# Changing a minibinder against a spore cortex-lytic protein

The target is the spore cortex-lytic protein of Evtepia, or possibly one domain of it.

Target sequence: MPYSGTLMTRVFTSRSQLPVEDAAVSILQHEPGGRQRLINIQTSDRSGNTVPTIIETPDAQNSQSPGQETPFSLCDIWVECPGYQLLLIQNVQIFPGIASIQDLPLIPLAETGGRPASKVDISPQDL

Starting binder: MTFREYTERFVEENREKIRAAFGDDEPIQIIGGMIAYVQKKELPVDSPLFALLAEDIRDGDYAQARMISPVLEKLFDKWLAENQ

Folding the sequences together gives this model.
Amino acid sequence: MPYSGTLMTRVFTSRSQLPVEDAAVSILQHEPGGRQRLINIQTSDRSGNTVPTIIETPDAQNSQSPGQETPFSLCDIWVECPGYQLLLIQNVQIFPGIASIQDLPLIPLAETGGRPASKVDISPQDL
Amino acid sequence: MTFREYTERFVEENREKIRAAFGDDEPIQIIGGMIAYVQKKELPVDSPLFALLAEDIRDGDYAQARMISPVLEKLFDKWLAENQ
Repeated sequence: MPYSGTLMTRVFTSRSQLPVEDAAVSILQHEPGGRQRLINIQTSDRSGNTVPTIIETPDAQNSQSPGQETPFSLCDIWVECPGYQLLLIQNVQIFPGIASIQDLPLIPLAETGGRPASKVDISPQDL
Repeated sequence: MTFREYTERFVEENREKIRAAFGDDEPIQIIGGMIAYVQKKELPVDSPLFALLAEDIRDGDYAQARMISPVLEKLFDKWLAENQ
């Protein structure tokens, strides 16, 4: 029997906590060889929400086997919306049978201290 | 102007180079728009989505480009509306 968990996200402004519609939310996993694979990409709805993404996980029995395969899958989340600083979330753990919710707070570029927006810090994994 | 209009113009102006590099007409318009977006440098071009697509395109894999294209188009058009 295949095992899976789900990942739903909520996009909102960091300070005012207002929902952000039409933010691009990408869910990715690393593959052998270092390339990332896109599992799903969505735009957030009017409430800032995405539809739950099904993510395959290892067997739940791995949590009972010390020193063996981990009982969860890792994924990264990239959040991009014009006018906001890029948000990169790394190593989100997805467990079999668990519905995870990840909050995605966005910071408007105007609030970043006036730095030119031409350089957004991408995680070392993306360089 | 829209993302589609940008890509169509860029693809028309660069058709031989794009076709030689990528070969496929349908992904060419999506890829051309992505390249035009990056090369125009009027936009923040540090989106990791573009870097991901560049790797895929270099390897001739368009599956992820087809997943990304409607979202990229929406995002680009929103940016154009806010910056024009």

Structures and outcomes are computed rather than measured, with each binding change reflecting how a structure predictor scores the variant's interface.

## E55→W/E82→V

Binder E55, in helix 3, grazes target R35, while E82, in helix 4, has no lasting target contact. What happens when both acids become hydrophobic?

The modelled interface deteriorates, and the variant cannot be placed reliably. Removing a negative charge near R35 may contribute. The starting design remains the baseline, the best design so far.

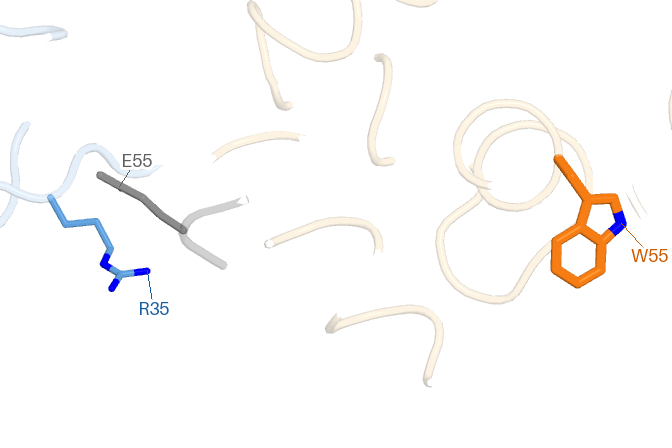
E55→W near target R35, overlaid on the baseline pose, with the old side chain gray, the new one orange and target residues blue. The close-ups each come from a single predicted structure, whose polar contacts are dashed; the discussion ignores those that don't recur across predictions.

## V71→Q/K74→Y

In binder helix 4, V71 rests against target A24, I41, Q42 and T43, while K74 touches T43 and forms a salt bridge with target D22. How do glutamine and tyrosine compare?

They bring a large predicted loss, with no dependable pose. Glutamine probably suits the partly nonpolar patch less well, and tyrosine cannot supply the bridge's positive charge.

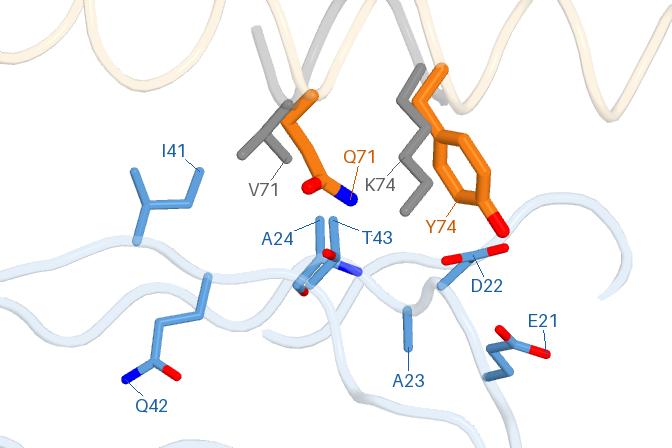
V71→Q/K74→Y on the baseline pose, with target D22, A24, I41 and T43.

## S47→M/M67→S

Binder loop residue S47 hydrogen-bonds to target E80, and M67, in helix 4, leans on target L38. What does exchanging their side chains do?

The exchange is predicted to be very damaging. The binder's placement is uncertain, but losing either the hydroxyl beside E80 or the bulk beside L38 could be responsible.

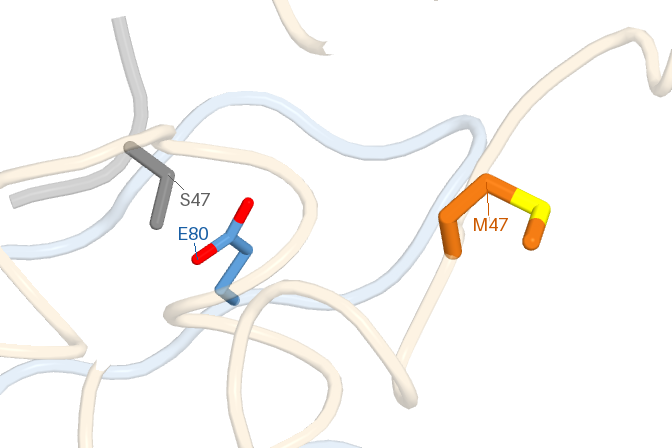
S47→M on the baseline pose, beside target E80.

## S47→D/D59→P

Binder S47 bonds to target E80, and D59, in helix 3, forms a salt bridge with target R35. What follows from aspartate at 47 and proline at 59?

The variant is far inferior by the score and finds no convincing pose. Aspartate may repel E80, while proline removes a charge and may distort the helix.

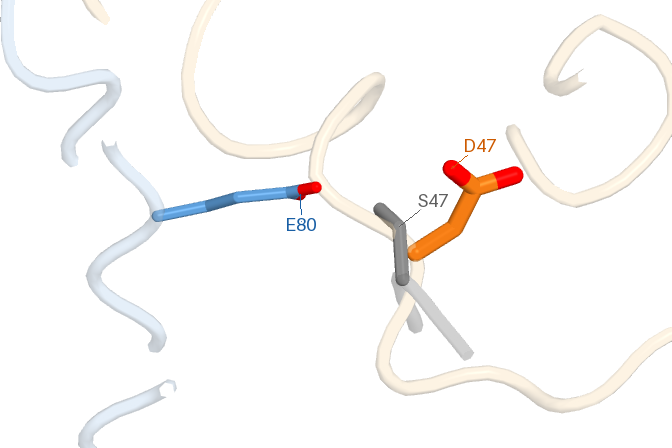
S47→D on the baseline pose, beside target E80.

## P44→A/L53→Y/M67→R

Neither binder P44, in a loop, nor L53, in helix 3, touches the target consistently, whereas M67 lies against target L38. How does changing all three turn out?

The modelled interface improves, and this variant becomes the baseline. R67 still contacts L38 and adds hydrogen bonds to the backbone of target L38 and I39; A44 and Y53 make no regular contact. Elsewhere, binder P48 and the L49 backbone engage target E80, binder K78 meets target P82, and binder I68 leaves target I41. Arginine, with a greasy stem and a hydrogen-donating tip, plausibly suits this exposed strand, although its effect is not isolated.

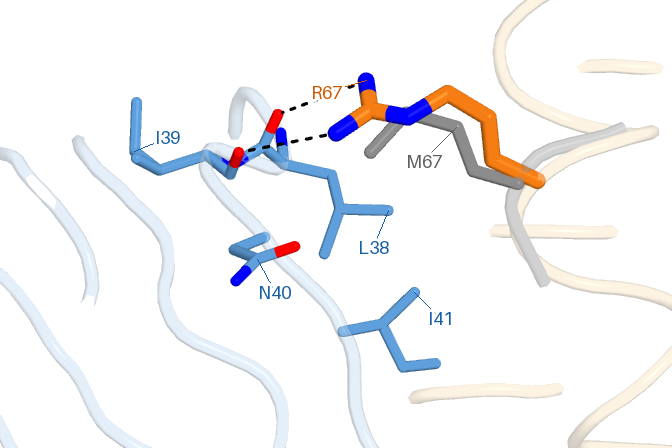
M67→R with target L38, I39, N40 and I41.

## L49→F/E55→K

In helix 3, binder L49 now touches target I41 and bonds through its backbone to target E80; binder E55 only brushes target R35. What do phenylalanine and lysine do here?

The modelled interface deteriorates sharply, leaving no trustworthy pose. The ring may be too bulky for the leucine's space, and lysine may repel R35.

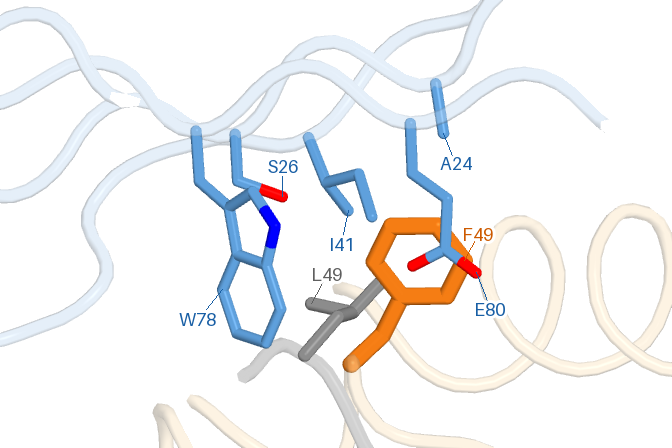
L49→F among target A24, S26, I41, W78 and E80.

## L49→K/L75→D

Binder L49 sits against target I41, and L75, in helix 4, against target A24, E80 and P82. What if both leucines become charged?

A large predicted loss follows, and the new contacts are uncertain. A likely cost is stripping water from charged groups where leucines could pack cheaply. Aspartate may also repel E80.

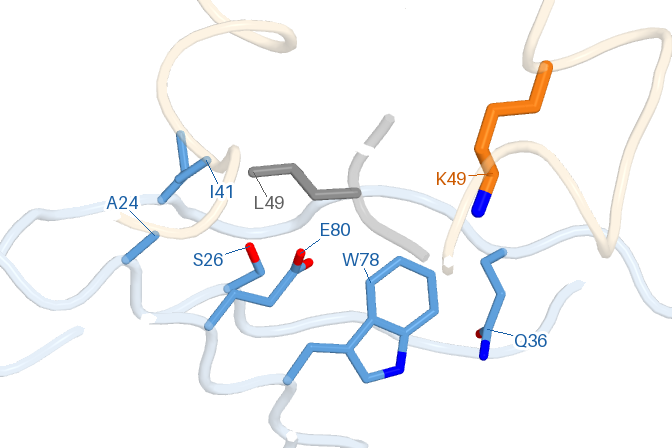
L49→K on the baseline pose, with target I41, W78 and E80.

## P48→Y/R67→F

Binder P48, at the start of helix 3, nestles against target W78, E80 and L86. Binder R67 touches target L38 and bonds to the L38 and I39 backbone. How do aromatic replacements fare?

They are predicted to be strongly damaging, with no clear placement. Tyrosine may overfill the proline's site, and phenylalanine cannot donate arginine's side-chain hydrogen bonds.

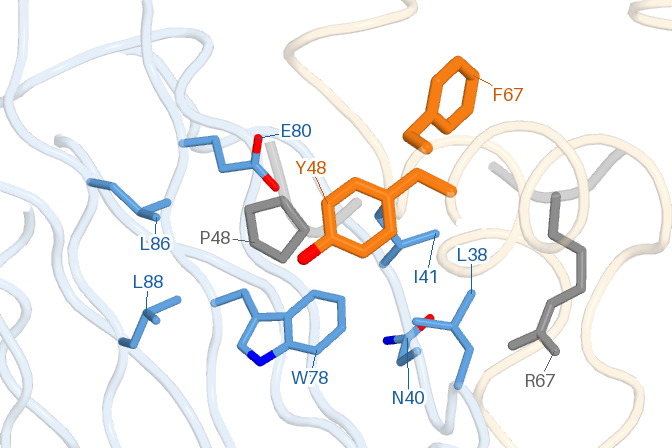
P48→Y/R67→F on the baseline pose, with target L38, W78, E80 and L86.

## D56→Y/A81→E

Binder D56, in helix 3, initially paired with target R35 but only skims it in the baseline. Binder A81, in helix 4, has no stable contact. What comes of tyrosine and glutamate?

The pair is predicted to be advantageous and is carried forward. Y56 lies against target L38 and hydrogen-bonds to its backbone, while E81 stays uninvolved. Binder Q64 and R67 stop packing against L38, and R67 loses its bond to that residue. Tyrosine seems to take over these roles, offering a ring for the leucine and a hydroxyl for the backbone, though E81 may also contribute.

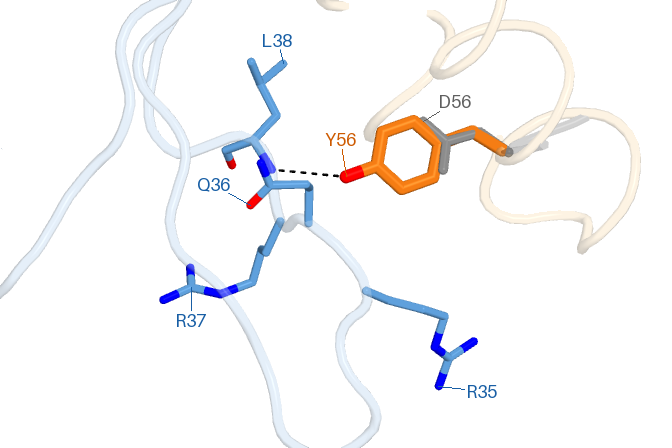
D56→Y with target R35, Q36, R37 and L38.

## P27→D/I35→A

Binder P27 and I35 lie in helix 2, neither in sustained contact with the target. What is the effect of replacing them?

The result is a large predicted gain and a new baseline. Neither new residue engages the target, so contacts do not explain it. An effect on how the binder's helices fold together is possible.

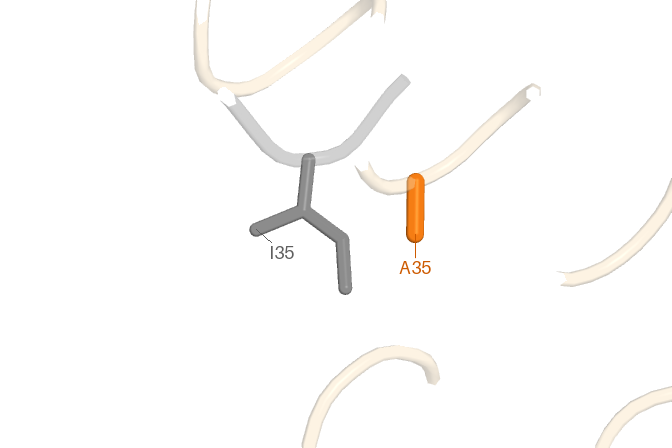
I35→A, with no target residue near enough to draw.

## I68→A/V71→A

In binder helix 4, I68 contacts target L38, and V71 covers target A24, I41 and T43. What happens when both shrink to alanine?

The modelled interface deteriorates greatly, and the pose shifts. A68 only grazes L38 and I41, while A71 retains just I41. Binder K74 loses target D22, and binder L75 loses A24. The branched side chains probably seat the helix so that their neighbors can reach the target too.

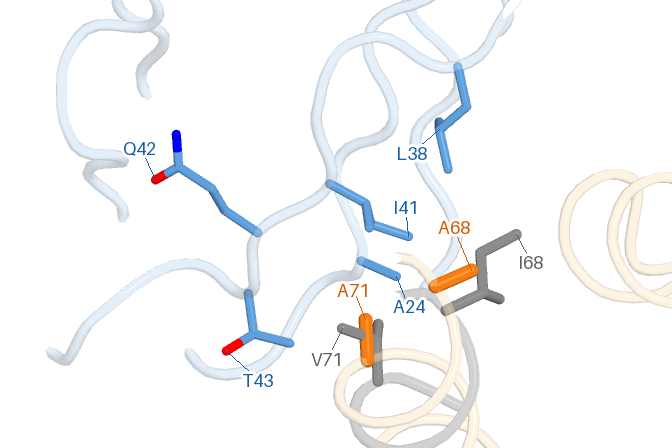
I68→A/V71→A with target A24, L38, I41 and T43.

## R19→A/E42→R/D59→E

Binder R19, in helix 1, and E42, in a loop, have no regular target partner; D59 pairs with target R35. How does the score respond to these changes?

It is essentially unchanged, and the baseline stays. E59 keeps the salt bridge, while A19 and R42 remain unengaged. The flexible R35 apparently accommodates either length of acid.

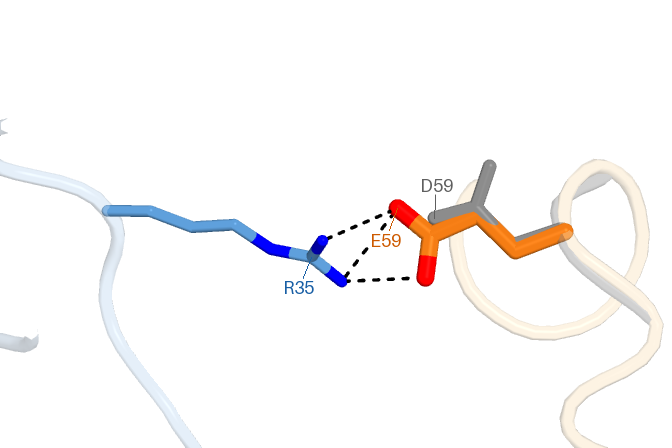
D59→E beside target R35.

## Q39→K/L80→F

Binder Q39, in helix 2, and L80, in helix 4, lack persistent target contacts. What do an added charge and a ring bring?

They are predicted to be tolerated, without a gain, and are not kept. Neither new side chain settles against the target, which fits the neutral result.

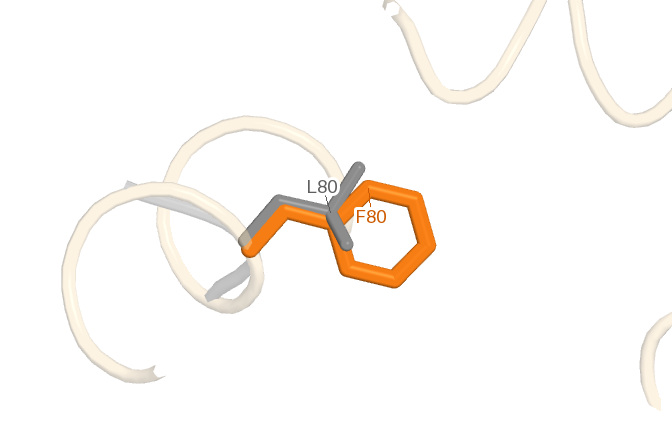
L80→F, with the old binder overlaid on the new pose and no target residue near enough to draw.

## Y56→D/R67→M

Binder Y56 touches target L38 and bonds to its backbone, while R67 bonds to the backbone of target I39. What if both revert to their starting residues?

The variant is inferior by the score. D56 has no firm contact, and although binder M67 and Q64 regain packing against L38, binder K74 loses target D22. This suggests that the backbone bonds help position the binder in a way that packing alone does not.

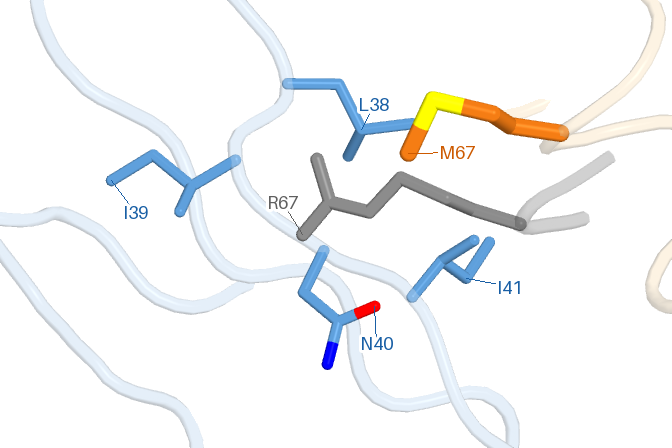
R67→M with target L38, I39, N40 and I41.

## L49→F/K74→R

Binder L49 contacts target I41 and E80; binder K74 touches target T43 and pairs with D22. How does phenylalanine fare alongside a change that preserves charge?

The predicted loss is large, and no reliable pose emerges. Since both variants carrying F49 suffer, crowding there is a reasonable suspicion, though arginine's different shape could also matter.

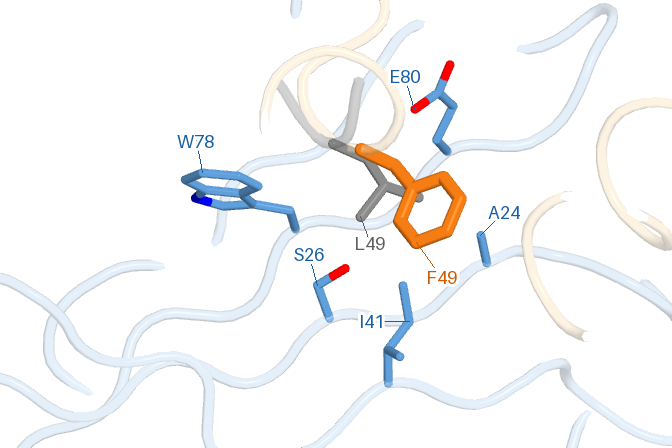
L49→F with target A24, S26, I41, W78 and E80.

## L49→Y/Q64→Y/E82→T

Binder L49 adjoins target I41. In helix 4, Q64 bonds to the backbone of target L38, and E82 now touches target P82. What results from two tyrosines and a threonine?

This combination is predicted to be severely damaging, and its placement is unresolved. Another ring at 49 fits the crowding explanation, but the other changes may disrupt contacts of their own.

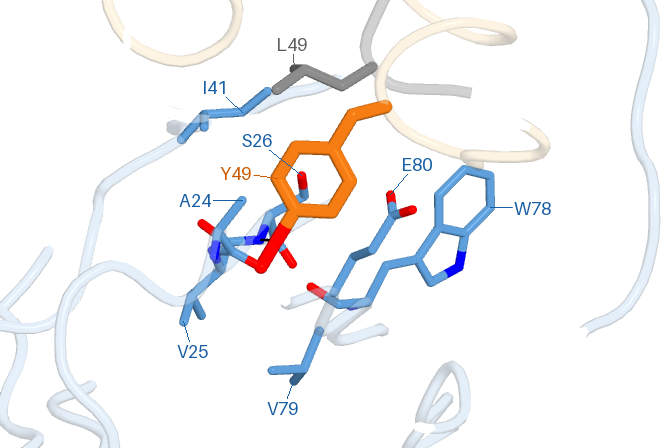
L49→Y with target A24, S26, I41, W78 and E80.

## P48→A/E73→K

Binder P48 fits against target W78, E80 and L86, whereas E73, in helix 4, has no consistent partner. How do alanine and lysine perform?

The modelled interface deteriorates markedly, with no credible pose. Variants with either a larger or a smaller residue at 48 lose ground, suggesting that proline's shape or rigidity matters, although neither change is tested alone.

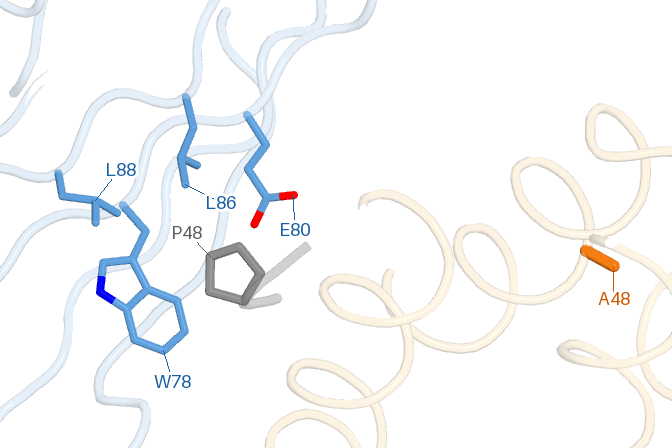
P48→A on the baseline pose, with target W78, E80, L86 and L88.

## The final design and what the target favors

The best design carries P27→D/I35→A/P44→A/L53→Y/D56→Y/M67→R/A81→E. It is far superior to the start by the score, and its interface is predicted with confidence.

Final binder: MTFREYTERFVEENREKIRAAFGDDEDIQIIGGMAAYVQKKELAVDSPLFALYAEYIRDGDYAQARRISPVLEKLFDKWLEENQ

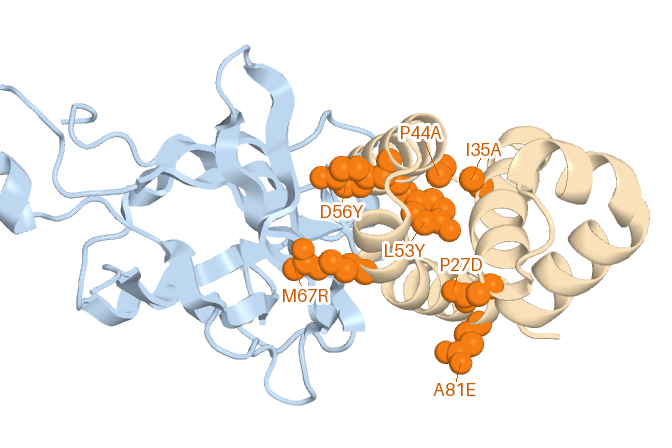
The final complex, with the target pale blue, the binder pale orange and side chains that differ from the start as orange spheres.

The predictions favor a closely fitted nonpolar face on binder helices 3 and 4. It has proline at 48 against target W78 and L86, leucines at 49 and 52 against target I41, L38 and W78, and branched aliphatic residues at 68, 71 and 75 over target L38, I41 and A24. Binder K78, W79 and E82 extend this face to target P82.

Around it, they favor hydrogen bonds from binder Y56, Q64 and R67 to the target backbone at L38 and I39, and from binder S47 and the L49 backbone to target E80. Acids at binder 55 and 59 complement target R35, with either acid tolerated at 59, and lysine at 74 complements target D22. Binder D27 and A35 are favored as a pair despite lying outside the interface.

Because changes always come in groups, the warnings about single positions are inferences. The predictions argue against rings or charge at binder 49, replacing P48 or S47, shrinking I68 and V71, polar or acidic residues at 71 and 75, and proline at 59.